# Substitutions in a Minibinder Against Cyanobacterial Glutathione S-Transferase 3

## Target and site

The target was glutathione S-transferase 3 from a cyanobacterium, possibly one domain of the full protein. Enzymes of this family typically attach glutathione to reactive small molecules.

Target sequence: MKLYYIPTTRAVRPRWILEELGISYELVYVTMAMTQEPGYEKLHPHRKVPVLVDGDIIMFESAAICAYLADKFPEKQLAPSPTSAARSYYYQWLFYASLTLEAPVEQFMFNVLPNLPEKLLPQKEKTKVPAEEALIWFNKVAQPLNELLKTQTYLVDNRFSAADVVTGGVLVWALRLGMLSENSPVKDYVQQLMERPALKKADEDFYARKLT

The site combined several kinds of surface. Nonpolar side chains came from target residues I6, P7, M32, M109, V112, L113, L116, P117 and L120. Basic ones came from R10, K119, R176, R209 and K210, with D205 as an acidic exception. Loops, including the one around T8 and T9, also exposed backbone groups able to hydrogen bond.

The binder was a helical minibinder of 94 residues, and its starting design had no reliably predicted pose on the target.

Starting design: MDIEEIPNSPELREKAKEYKRQGKDPEAFLLYLVAIAIEALGDEFEIIVENPEVLAEMENGIQRLFMFLVNFGGSPEEAQKIFEKAEKLYEEVE

Backbone model:
Amino acid sequence: MKLYYIPTTRAVRPRWILEELGISYELVYVTMAMTQEPGYEKLHPHRKVPVLVDGDIIMFESAAICAYLADKFPEKQLAPSPTSAARSYYYQWLFYASLTLEAPVEQFMFNVLPNLPEKLLPQKEKTKVPAEEALIWFNKVAQPLNELLKTQTYLVDNRFSAADVVTGGVLVWALRLGMLSENSPVKDYVQQLMERPALKKADEDFYARKLT
Amino acid sequence: MDIEEIPNSPELREKAKEYKRQGKDPEAFLLYLVAIAIEALGDEFEIIVENPEVLAEMENGIQRLFMFLVNFGGSPEEAQKIFEKAEKLYEEVE
Repeated sequence: MKLYYIPTTRAVRPRWILEELGISYELVYVTMAMTQEPGYEKLHPHRKVPVLVDGDIIMFESAAICAYLADKFPEKQLAPSPTSAARSYYYQWLFYASLTLEAPVEQFMFNVLPNLPEKLLPQKEKTKVPAEEALIWFNKVAQPLNELLKTQTYLVDNRFSAADVVTGGVLVWALRLGMLSENSPVKDYVQQLMERPALKKADEDFYARKLT
Repeated sequence: MDIEEIPNSPELREKAKEYKRQGKDPEAFLLYLVAIAIEALGDEFEIIVENPEVLAEMENGIQRLFMFLVNFGGSPEEAQKIFEKAEKLYEEVE
């Protein structure tokens, strides 16, 4: 089993669930230049990471990889039983993270760029959502999570699952961007997830760096 | 392996001057950003941007680099300091 990985990207999320599973895997370190070489499109049609290779399976989408791995090892209990009522909320929060929660985080990130002269920026970036509007949008879509996490440690049946891995991965970015309110349940939630040994290992390149 | 030895910061600055003479201002600026980031973050960052000219030609290269600096360097404030230094160097170079 191989994971094609670039540090600090969405590829941290599949690496995180692999570490939670405690299984053997090969971490294939990928450079940006390598993704642009001929033949990489056989791994990912848009030349991105993550990519999971598991025998004959070659798959992308970080959330899909996390869900696939959770179901491949059902004894590890990183997903509810397919026939349980909890499975419905597991799907809901898994897709909510990638389809609803991440969009304003990504827009905020692109709109906190330093104030640069226009000639240094590509013209096609002028129509981005302003950072203030992206933050308001984020706070709106984070509200259901804030309500749920007042009384729960984890999103589904109060048990850690792949829904927490995908949601936590988005919220780690939001935390580092300063988007989370100091006393929000969502902030407390992501901070306790960051204490997990598996996430510390999966995101070790973040903690190894020193800016001078 | 030796496909393209990762340029050190002086070589990237010379490449950036070449791009600037061609009127490719965003690409030149990105090469200055990478040069400054290598000096600030060290060897592990060089591995990520193995071929900075490829990144400079990519769509949204500056935004991608900013995202890496925030996540890799630990804060938007530290990433912004690197951008400010690179802008100053870009303005000083003819």

Structures and binding effects in this document are all computational inferences; none was observed in an experiment. Each variant was compared with the template, meaning the best design up to that point.

## G42M + F66L

The variant G42M + F66L ranked lower than the template, here the starting design, which was retained. G42 lay in a loop and F66 in helix 5. Neither design gave a dependable pose, so no contacts could explain the predicted loss.

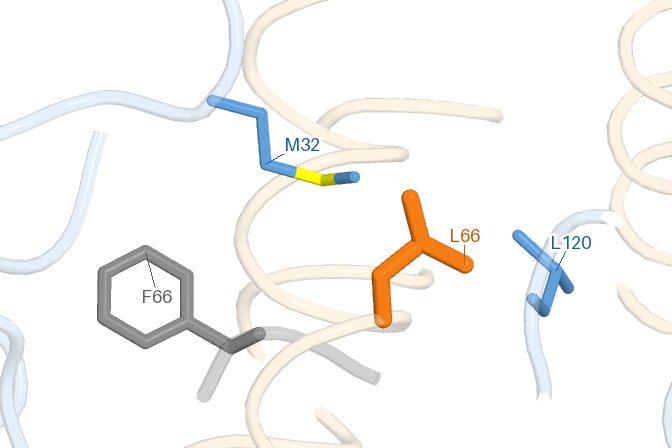
Close-up of F66L, with the old side chain gray, the new one orange and target residues M32 and L120 blue; the old binder is laid onto the new pose. The close-ups each come from a single predicted structure, whose polar contacts are dashed; the text counts only contacts that most of the models share.

## I48L + Q63E

For I48L + Q63E, predicted affinity was essentially unchanged, and the template stayed as it was. I48L, in helix 3, exchanged one nonpolar side chain for another of the same size, while Q63E, in helix 5, added a negative charge. The pose remained uncertain before and after, so the result says little about either position.

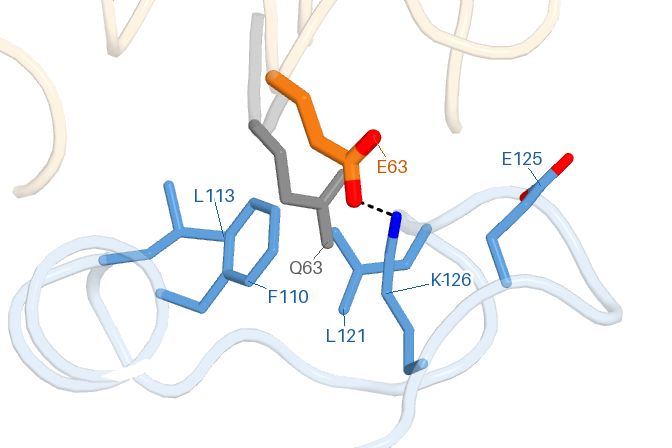
Close-up of Q63E with target residues F110, L113, L121, E125 and K126.

## I47F + E87F

The variant I47F + E87F was superior by the score and became the new template. With these substitutions, contacts could be assigned. F87, in helix 6, lay against target L116, P117 and L120, whereas F47, in helix 3, only grazed target T31. An aromatic ring probably suits this nonpolar patch better than a charged glutamate, although the paired design does not show how much each substitution contributed.

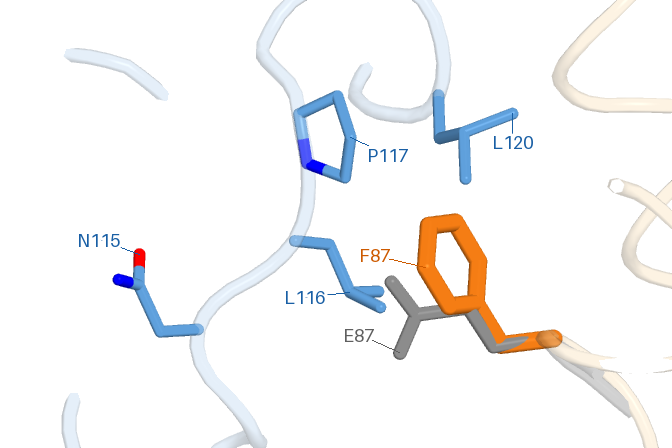
Close-up of E87F with target residues N115, L116, P117 and L120.

## P26K + E44R

Predicted affinity rose with P26K + E44R, and both substitutions were carried forward. In helix 2, P26 had rested on target L120; K26 instead formed a modelled salt bridge with target E125. In helix 3, E44 had made slight contact with target R209, and R44 showed no lasting contact. Elsewhere, binder M1 settled against target Y29, and Q63 hydrogen bonded to the backbone of target E125. The opposite charges of K26 and E125 offer a plausible reason for the gain, but it cannot be assigned to one substitution.

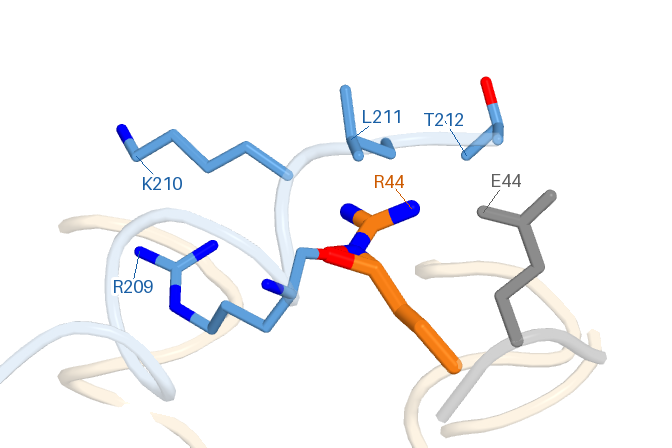
Close-up of E44R with target residues R209, K210, L211 and T212; the old binder is laid onto the new pose.

## M58L + Y90I

The variant M58L + Y90I ranked lower, so the template was kept. M58, in a loop, had touched target M32 and Q36; L58 kept only M32. Y90, in helix 6, had hydrogen bonded to target K119 and covered L120, but I90 held neither. Isoleucine has no hydroxyl group, so it could not replace the tyrosine side chain's hydrogen bond. The variant also lost the contact between M1 and Y29, the salt bridge from K26 to E125, and the contact between F87 and L116, which leaves the cause of the predicted decline shared.

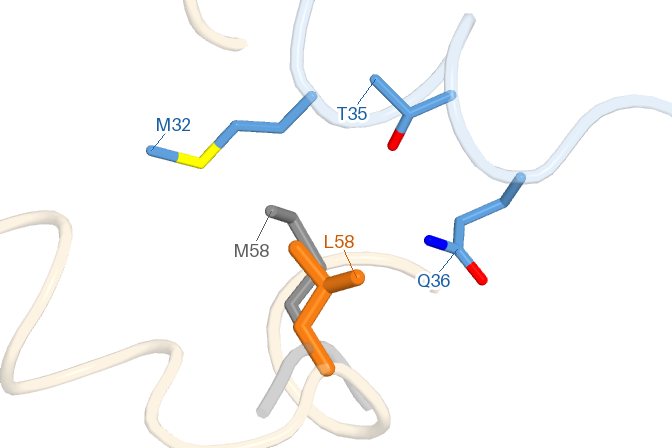
Close-up of M58L with target residues M32, T35 and Q36.

## F68W + N71H

The predicted effect of F68W + N71H was negative, and neither substitution was retained. Both positions were in helix 5. F68 had nestled against target I6 and M32; W68 moved to target F206 and hydrogen bonded to its backbone. N71 had contacted target T8 and hydrogen bonded to R176, while H71 met F206 instead. The binder shifted in its pose, gaining some contacts and losing others, including the K26 salt bridge. The larger tryptophan may have fitted poorly in the space phenylalanine had filled, but the shift blurs the role of each substitution.

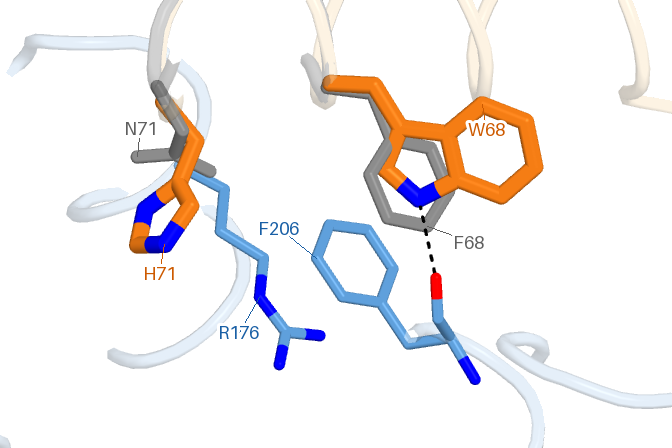
Close-up of F68W and N71H with target residues R176 and F206; the old binder is laid onto the new pose.

## R64M + G73A

The variant R64M + G73A ranked higher and became the template. Both substitutions were in helix 5. R64 had only skimmed target M32, but M64 made firm contact with it, a sensible match between two nonpolar side chains. G73 and A73 alike touched target R209 only lightly. Binder I48 also gained contact with target I6 and a backbone-to-backbone hydrogen bond with M32. Some contacts of Q63, V70 and Q80 were lost, so the improvement was not a simple matter of adding contacts.

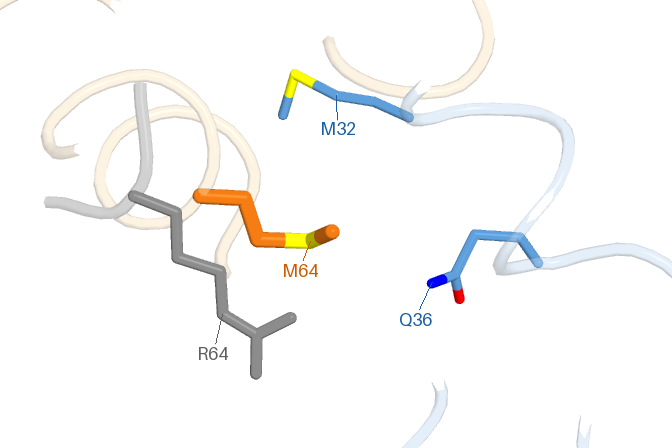
Close-up of R64M with target residues M32 and Q36; the old binder is laid onto the new pose.

## R44L + F68L

By the score, R44L + F68L was far inferior, and the template was unchanged. In the template, R44 formed a salt bridge with target D205 and lay along A208, while F68 filled the area beside target I6, T9 and M32. The variant had no trustworthy pose, so its replacement contacts could not be read. Leucine cannot supply arginine's positive charge or phenylalanine's aromatic ring; either loss, or both, may have mattered.

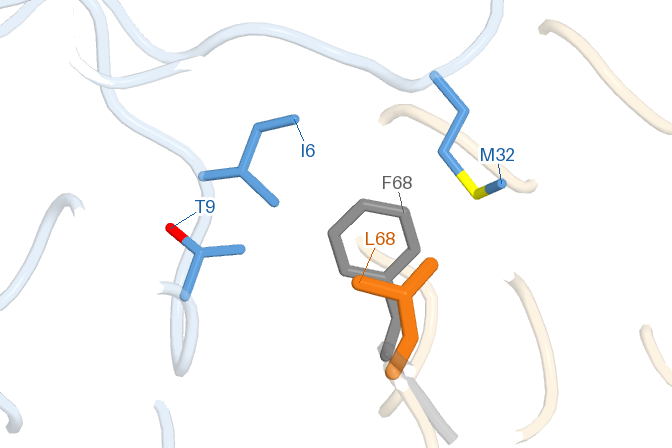
Close-up of F68L with target residues I6, T9 and M32; the variant is laid onto the earlier design's pose.

## L65F + F66R

Predicted affinity fell sharply with L65F + F66R, and the template was retained. In helix 5, L65 had held no lasting target contact, and F65 only brushed target M32. F66 had rested on target L113; R66 kept that contact and added a hydrogen bond to the backbone of target P114. Nearby losses included contact between I48 and I6, between M64 and M32, and between F68 and T9. Placing a charged arginine in this largely nonpolar area may have been costly despite the new hydrogen bond.

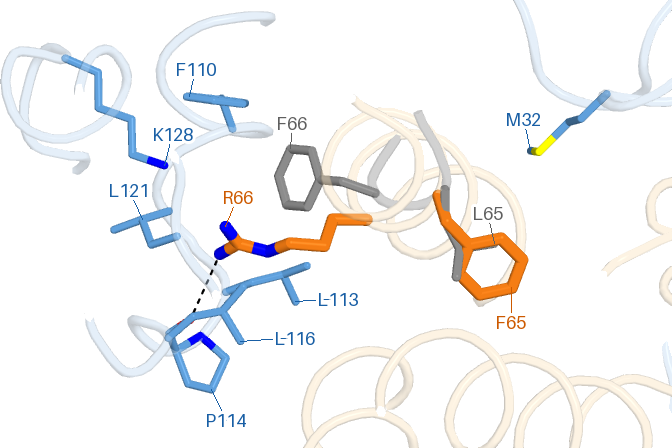
Close-up of L65F and F66R with target residues M32, F110, L113, P114, L116, L121 and K128.

## L65I + F87V

The variant L65I + F87V ranked lower and was not carried forward. I65 made only marginal contact with target M32, where L65 had held nothing steady. In helix 6, F87 had covered target L116, P117 and L120, whereas V87 reached only P117. The smaller valine probably left part of that patch uncovered. The variant also lost the same contacts of I48, M64 and F68 as L65F + F66R, so the result was not due to F87V alone with any certainty.

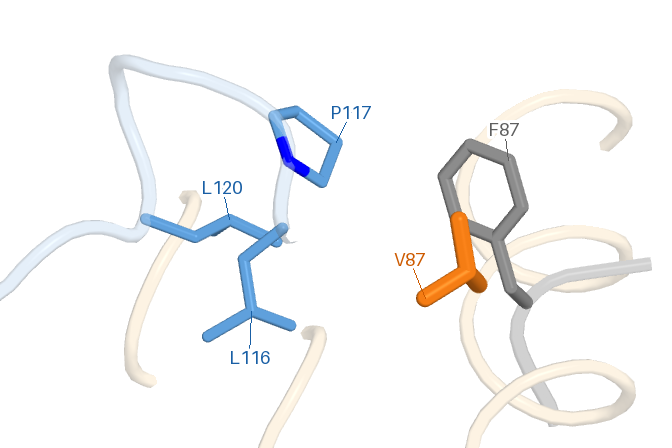
Close-up of F87V with target residues L116, P117 and L120.

## F29I + N71Q

For F29I + N71Q, the predicted effect was strongly negative, and the template remained in place. In helix 2, F29 had lain against target L116 and L120; I29 kept only L120. In helix 5, N71 had hydrogen bonded to the backbone of target T8 and touched M109. Q71 lost both interactions, contacting the side chains of T8, W173 and R176 instead. Binder D25 also lost its salt bridge with target K119. Glutamine keeps asparagine's amide but is longer, which may have spoiled the fit.

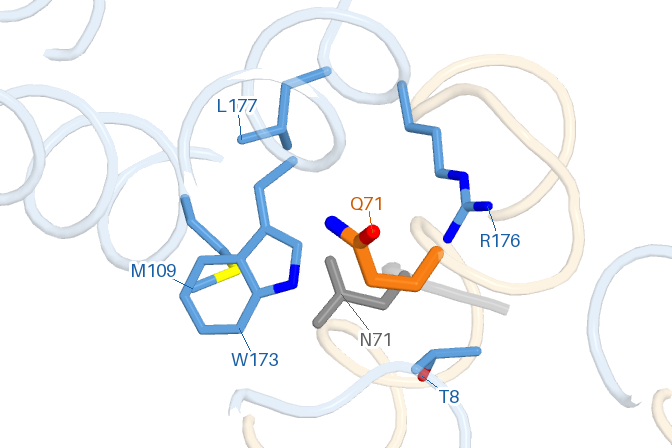
Close-up of N71Q with target residues T8, M109, W173, R176 and L177.

## I48V + N71D

The variant I48V + N71D was far inferior by the score, and neither substitution was kept. I48 had met target I6 and P7 and shared a backbone-to-backbone hydrogen bond with M32; V48 touched F206 instead. D71 replaced N71's interactions with T8 and M109 by a modelled salt bridge with target R176 and a hydrogen bond to Y207. The binder adopted a different pose, so a favorable charge pair evidently did not offset the other changes in the prediction.

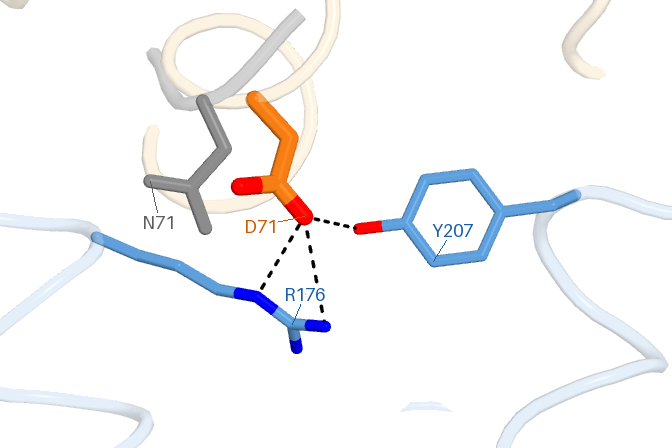
Close-up of N71D with target residues R176 and Y207; the old binder is laid onto the new pose.

## V70I + N71K

Predicted affinity was much lower for V70I + N71K, which left the template unchanged. V70 had contacted target V112, but I70 sat against L177. K71 held no lasting contact, losing N71's hydrogen bond to the T8 backbone and its contact with M109. The pose again differed. Lysine's longer, charged side chain may have been a poor substitute for asparagine, though V70I could also have contributed.

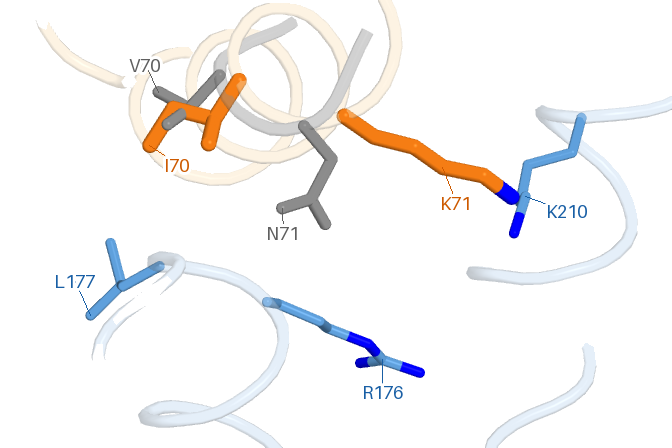
Close-up of V70I and N71K with target residues R176, L177 and K210; the old binder is laid onto the new pose.

## E46A + M67R

The variant E46A + M67R ranked higher and became the template. Position 46, in helix 3, had no lasting target contact before or after. In helix 5, M67 had touched target M109 and F110, while R67 gave up both and came near the like-charged target R10. Binder A40 gained a backbone-to-backbone hydrogen bond with L211, I62 met L116, and V70 met L113; F87 lost L116. The direct contacts do not explain the predicted gain.

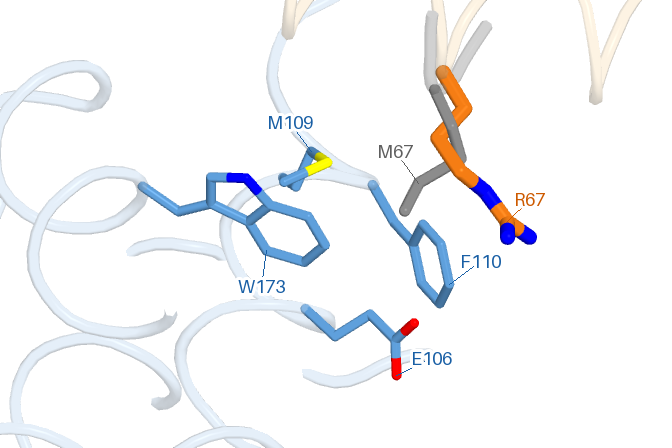
Close-up of M67R with target residues E106, M109, F110 and W173.

## G42W + I62K

The predicted effect of G42W + I62K was strongly negative, and the template was retained. G42 had touched target K210 only faintly, while I62, in helix 5, had rested on target L116. The variant had no dependable pose. A charged lysine is a poor match for leucine, and a bulky tryptophan may not have suited the loop, but the two effects cannot be separated.

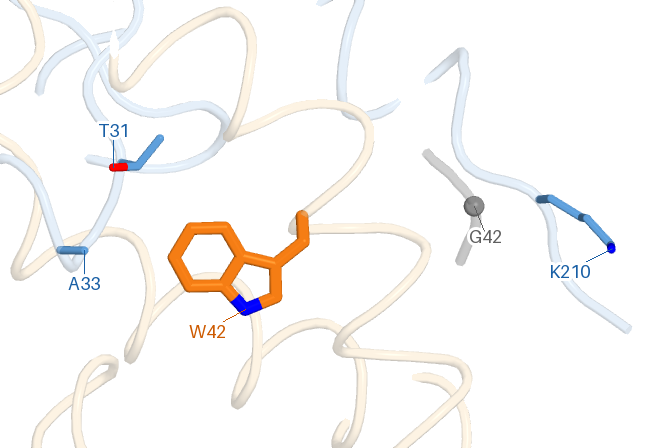
Close-up of G42W with target residues T31, A33 and K210; the variant is laid onto the earlier design's pose.

## F68Y + P76M

The variant F68Y + P76M ranked lower, and the template stood. Y68 kept F68's contacts with target I6, T9 and M32. In helix 6, P76 had touched target V112 and L177; M76 kept V112 but exchanged L177 for F108. The hydrogen bond from A40 to L211 was lost, as was contact of I62 and F66 with L116. Tyrosine's added hydroxyl may have been unwelcome in a nonpolar setting, but the preserved contacts do not settle the matter.

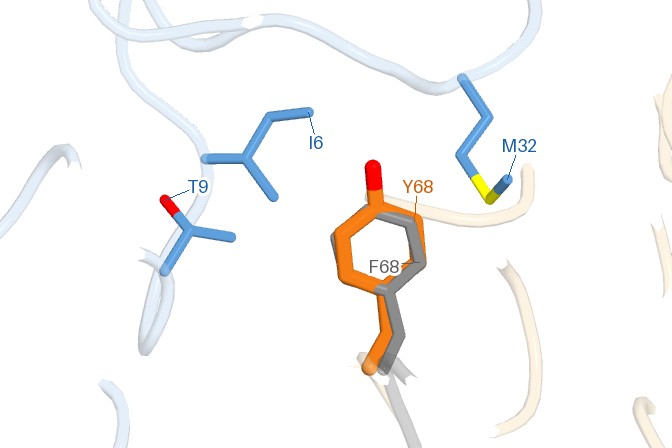
Close-up of F68Y with target residues I6, T9 and M32.

## Final design

The overall best was the template established by E46A + M67R. It also carried I47F, E87F, P26K, E44R, R64M and G73A, and its predicted affinity was far higher than that of the starting design.

Final design: MDIEEIPNSPELREKAKEYKRQGKDKEAFLLYLVAIAIEALGDRFAFIVENPEVLAEMENGIQMLFRFLVNFAGSPEEAQKIFEKAFKLYEEVE

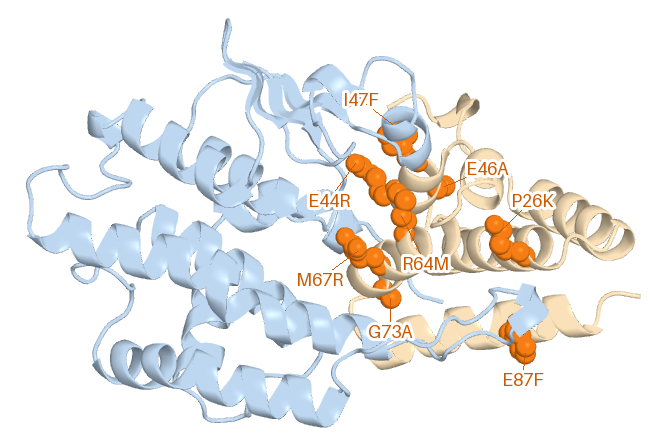
The whole final complex, with the target pale blue, the binder pale orange and the side chains that differ from the start shown as orange spheres.

## What this target wants from a binder

The predictions favor a nonpolar core in binder helix 5. F68 served target I6, T9 and M32, and its replacement by tryptophan, leucine or tyrosine always accompanied a lower rank. M64 complemented M32, while F66, V70 and I62 covered the area around M109, V112, L113 and L116. Charge at positions 62 or 66 is best avoided, although each such test included a second substitution.

Phenylalanine is favored at positions 29 and 87, facing L116, P117 and L120; smaller isoleucine or valine covered less. Y90 adds a hydrogen bond to K119.

Polar groups appear most useful at specific points. N71 hydrogen bonded to the T8 backbone, and histidine, glutamine, aspartate and lysine there all came with lower ranks, always alongside another change. R44 paired with D205, and D25 sat near K119. K26 was carried forward, but its earlier salt bridge with E125 was absent from the final interface.

I48 is best left as isoleucine, and G42 as glycine, though both inferences rest on paired substitutions. The benefit seen with E46A + M67R remains unexplained, so it supports retaining that pair rather than a general rule about adding arginine.